Reshaping a helical minibinder against toxin Y4kP

The starting design was a 93-residue helical minibinder that lay with its first two helices against a mostly helical face of toxin Y4kP from Paracoccaceae.

Target sequence: MTGTLPVVFSDRSRDRLRAIQGHIAFHNIRAAERVMACILAAAEMLGDHPELGMLWQNGPTRALSVPGLPYRIHYRVVRNQRIEVITVAHNRQLPPKAL

Starting binder sequence: MRRRERRRREALLRWQFDESYLDLLIERARLRRRIFRRVLRRVARRNRRARRRALRRAARALEAAQARAREVILSGGSPEEAKRARREVLESS

On the binder's first helix, Leu12, Leu13 and Phe17 covered the target's Arg18, Gly22, Ala25, Phe26 and Ile29. The second helix began with Glu19 and Asp23, which paired with target arginines. Its middle set Leu22, Leu25, Ile26 and Ala29 against a hydrophobic patch formed by the target's Phe9, Leu17, Met36 and Leu40. Farther along, the binder's Arg30, Arg33 and Arg37 met the target's Glu44 and Asp48.

All structures and outcomes here were computed, and none was measured in an experiment. Each trial made changes to the template, meaning the best design up to that point, and was judged against it.

The first trial, L25I, was predicted to be unfavorable for binding. The binder's Leu25 had rested against target Met36, and the variant could not be placed on the target with confidence. Isoleucine branches next to the backbone and suits a helix less well than leucine, which may have mattered.

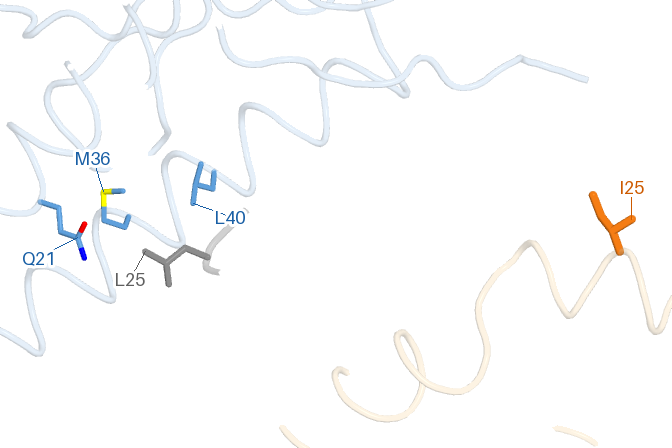
L25I laid onto the earlier pose near target Gln21, Met36 and Leu40, with the old side chain gray, the new one orange and target residues blue. In every panel, a dashed line is a polar contact in that particular model; a bond that most other predictions lack is treated as absent in the text.

For D18S, the predicted verdict was strongly favorable. This residue, in the loop between the binder's first two helices, only grazed target Arg18 as either aspartate or serine. Elsewhere, binder Phe17 gained a backbone hydrogen bond to that arginine, and Arg70 on the third helix gained a salt bridge to target Glu33. The benefit may therefore have been indirect, through how the loop seated the helices. D18S entered the template.

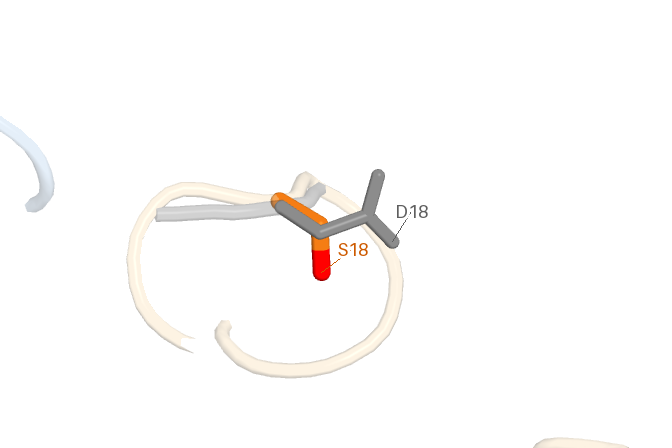
D18S, with no target residue near enough to draw.

Together, R9E, L22N and L25K gave far worse predicted binding than the template. Binder Arg9 had hydrogen-bonded to the backbone of target Phe26, Leu22 had lain against target Arg14, Leu17 and Arg18, and Leu25 against Met36. No reliable pose emerged. Reversing a charge and making two hydrophobic contacts polar could each have hurt, but their effects could not be separated.

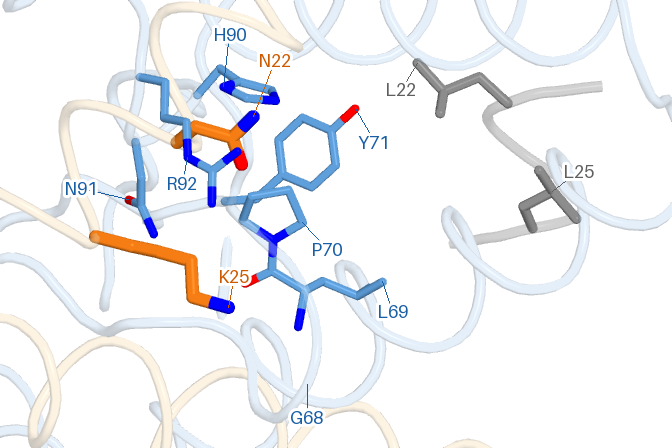
L22N and L25K laid onto the earlier pose, with target Gly68 to Tyr71 and His90 to Arg92.

With F17V, E19Y and I26V, predicted affinity decreased sharply. In the template, Phe17 covered target Gly22, Glu19 formed salt bridges with target Arg14 and Arg18, and Ile26 touched target Phe9 and Leu40. The variant shrank two hydrophobic side chains and removed a charge, and its placement was uncertain, so no single change could be blamed.

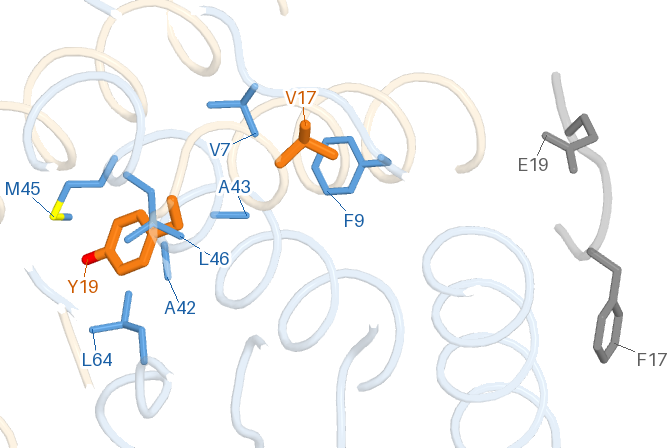
E19Y and F17V laid onto the earlier pose, with target residues including Val7, Phe9, Met45 and Leu46.

Introduced into the binder, Y21G severely compromised the modelled affinity. Tyr21 had only brushed target Gln21 and Glu33, and glycine made no lasting contact. Binder Leu13 also came away from target Ala25, and both contacts gained with D18S disappeared. A flexible glycine in place of a large ring may have loosened the second helix and its neighbors.

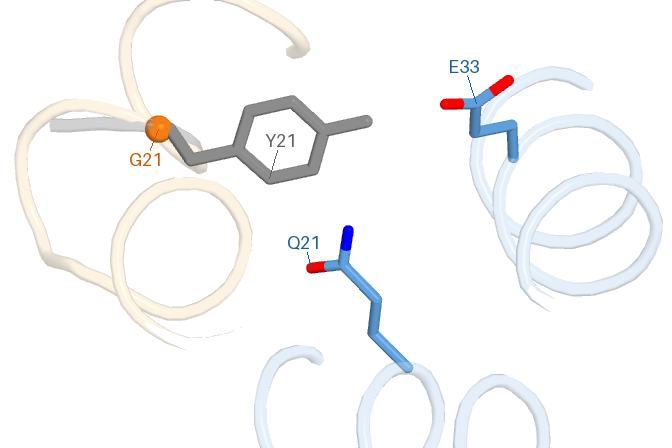
Y21G with target Gln21 and Glu33.

Trying L25I on the template that now carried Ser18 brought a steep decline in predicted binding. This time isoleucine was seen to keep leucine's contact with target Met36 and to reach Leu40 as well. The contacts did not explain the decline, a reminder that touching more residues need not mean fitting better.

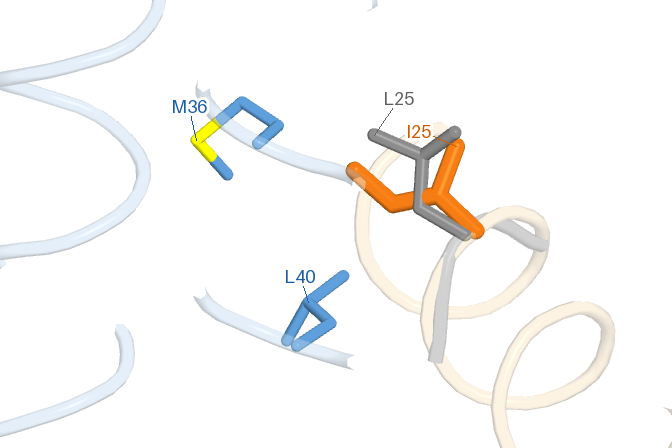
L25I with target Met36 and Leu40.

The combination of E19Y, I26W and A29M was predicted to be highly unfavorable. It removed the acid facing target Arg14 and Arg18 and enlarged two side chains that had sat against target Leu40. Crowding was a plausible cause, but with three changes and no trustworthy pose it remained a guess.

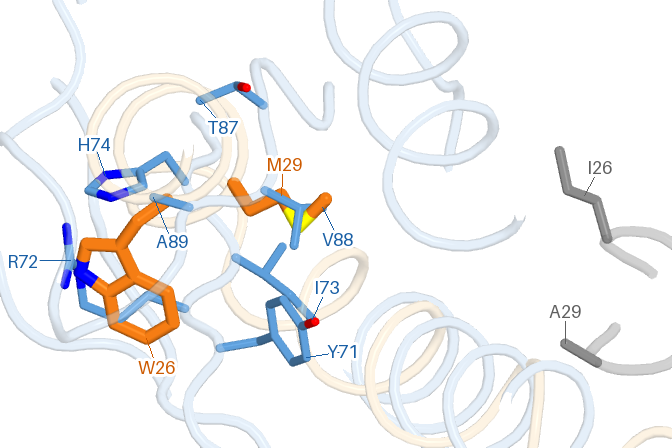
I26W and A29M laid onto the earlier pose, with target Tyr71 to His74 and Thr87 to Ala89.

For F17W, the computed verdict was neutral. Tryptophan covered target Gly22 as phenylalanine had. The backbone hydrogen bond to target Arg18 was gone, while binder Gln16 settled against target Ile29. The site apparently had room for a larger ring without rewarding it, and the template kept Phe17.

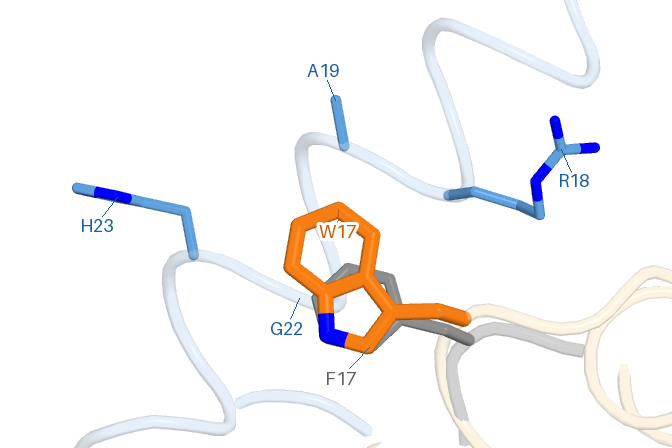
F17W with target Arg18, Ala19, Gly22 and His23.

Compared with the template, Q16M was predicted to bind better. On the first helix, Gln16 had only skimmed target Gln21, Ala25, Ile29 and Glu33, whereas methionine packed against Ile29. Binder Leu13 also reached Ile29, and Arg70 drew closer to target Glu33. A flexible nonpolar side chain probably suited that isoleucine better than an amide did. Q16M was carried forward.

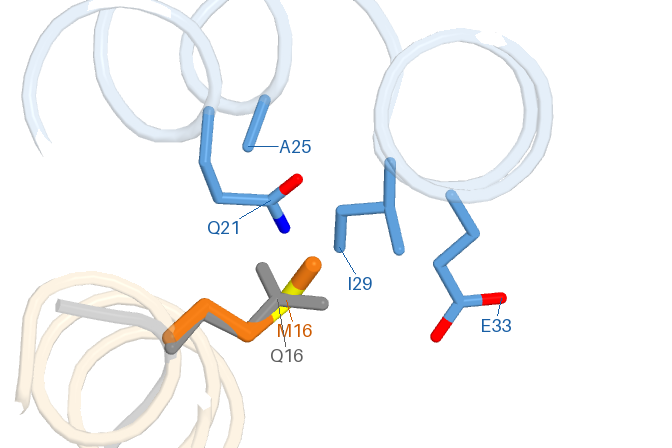
Q16M with target Gln21, Ala25, Ile29 and Glu33.

The E19D variant's predicted affinity fell steeply. Aspartate, one carbon shorter than glutamate, kept both salt bridges to target Arg14 and Arg18 and still lay against Arg18. It even escaped a close approach to the like-charged target Asp15, so the contacts offered no explanation for the loss.

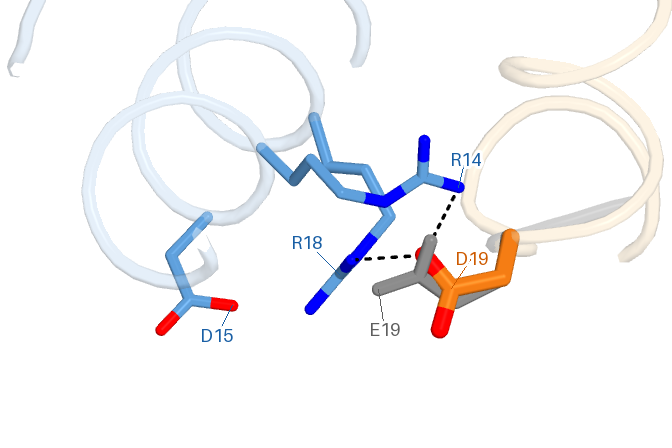
E19D with target Arg14, Asp15 and Arg18.

Placed in the template, F17D compromised the expected affinity. The ring's cover over target Gly22 and the backbone bond to Arg18 gave way to glancing contacts with target Arg18 and Gln21. Binder Tyr21 lost a hydrogen bond to target Glu33, although Arg33 gained one to the backbone of target Gly47. In this setting, the lost contacts seemed to outweigh the gain.

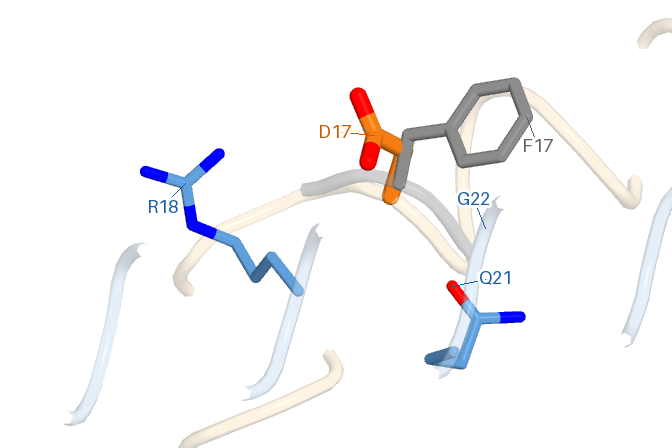
F17D with target Arg18, Gln21 and Gly22.

Introducing L25I alongside Ser18 and Met16 produced a large decline in modelled binding. Isoleucine again touched target Met36 and Leu40, but binder Tyr21 and Arg70 both let go of target Glu33. Having fared worse on three templates, isoleucine appeared to have the wrong shape for this helical position.

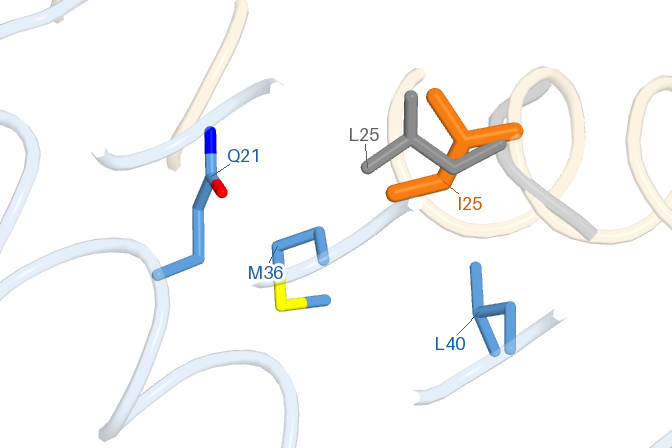
L25I with target Gln21, Met36 and Leu40.

D23L was predicted to be very unfavorable for binding. Binder Asp23 had formed a salt bridge with target Arg14, and leucine found no steady partner. Binder Glu19 also stopped packing against target Arg18. Binder Arg33 gained the backbone bond to target Gly47, but that apparently could not replace the charge pair.

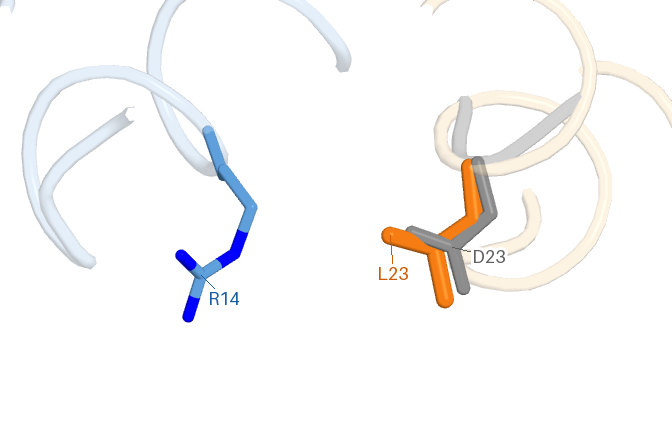
D23L with target Arg14.

The computed verdict on L22P was strongly unfavorable. Binder Leu22 had nestled among target Arg14, Leu17 and Arg18, and the variant had no dependable pose. Proline offers less hydrophobic reach and cannot donate a backbone hydrogen bond, so it may have disturbed both the contact and the helix.

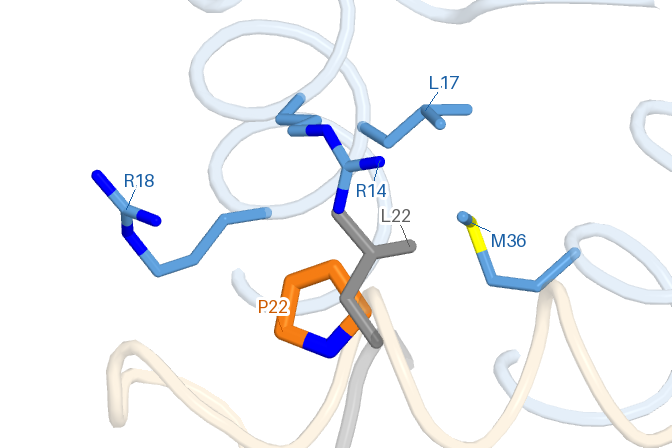
L22P with target Arg14, Leu17, Arg18 and Met36.

Against the template, L13A was far worse in predicted binding. Binder Leu13 had spanned target Ala25 and Ile29, while alanine held on to neither. Its methyl group was probably too short to reach this nonpolar surface.

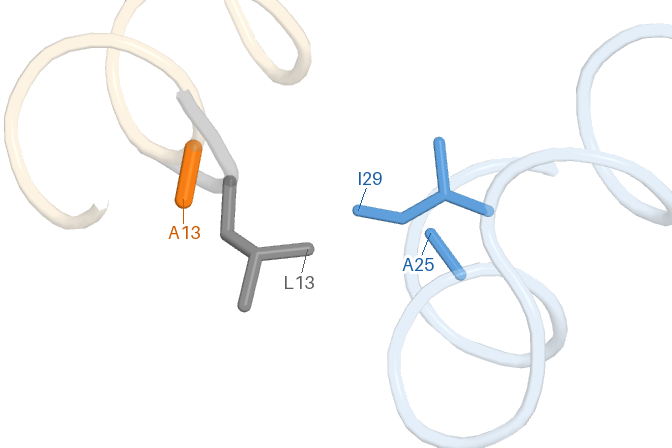
L13A with target Ala25 and Ile29.

With F17D, E19D and R48P together, predicted affinity increased. Binder Asp17 only grazed target Arg18 and Gly22, Asp19 kept the salt bridges to Arg14 and Arg18, and position 48 on the third helix had no steady target contact before or after. Binder Arg9 and Arg33 gained hydrogen bonds to the backbones of target Ala25 and Gly47, respectively, while Tyr21 lost its bond to target Glu33.

Both aspartates had hurt when tried alone, so their effects depended on context. R48P was never tried alone, and the contacts could not show whether the proline or the pairing of the acids made the difference. All three changes joined the template.

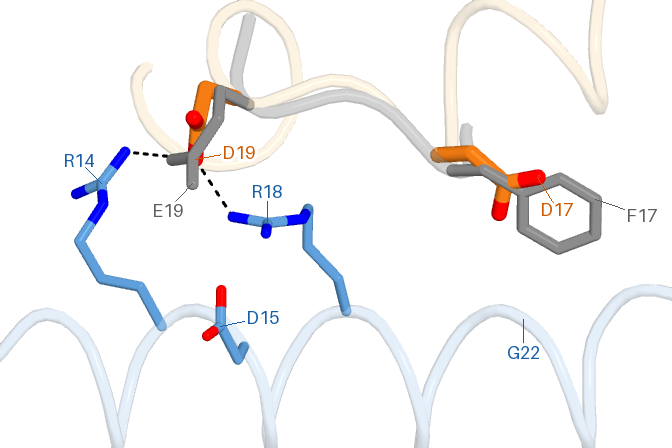
E19D and F17D with target Arg14, Asp15, Arg18 and Gly22.

Introduced together, R38E, V39I and E63D left the modelled affinity about the same. The first two sat on the binder's second helix and the other on its third. None made steady contact with the target before or after, which probably explained the tolerance. They were not kept.

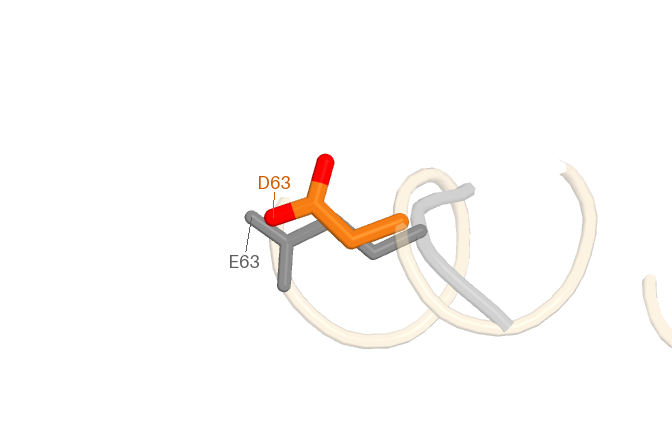
E63D, with no target residue near enough to draw.

The best design overall therefore carried Q16M, F17D, D18S, E19D and R48P. It had a confidently modelled interface and was predicted to bind far better than the starting design.

Final binder sequence: MRRRERRRREALLRWMDSDSYLDLLIERARLRRRIFRRVLRRVARRNPRARRRALRRAARALEAAQARAREVILSGGSPEEAKRARREVLESS

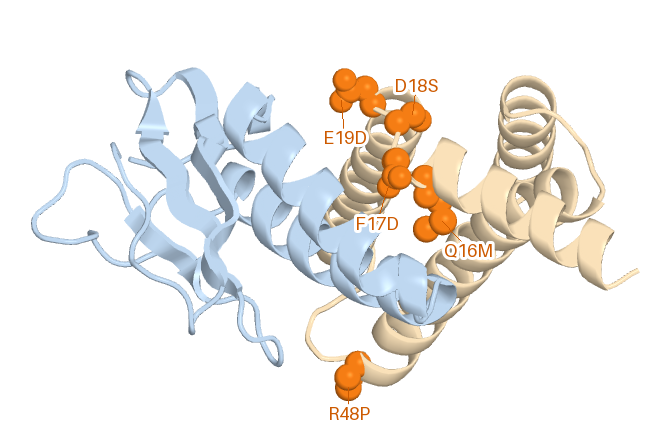
The final complex, with the target pale blue, the binder pale orange and side chains that differ from the start as orange spheres.

The predictions favored a hydrophobic center with matched charges at either end. On the binder's first helix, that meant leucines at 12 and 13 and methionine at 16 around target Ile29. On the second, it meant leucines at 22 and 25, with Ile26 and Ala29, over target Phe9, Leu17, Met36 and Leu40. Acids at binder positions 19 and 23 faced the target's Arg14 and Arg18. Binder arginines at 30, 33 and 37 met target Glu44 and Asp48 from start to finish, though they were never varied.

The predictions also favored serine over aspartate at binder position 18 and keeping Tyr21 despite its light contact. They disfavored alanine at 13, glycine at 21, proline at 22, leucine at 23 and isoleucine at 25. Aspartates at 17 and 19 were disfavored singly, and were favored only as a set with Pro48.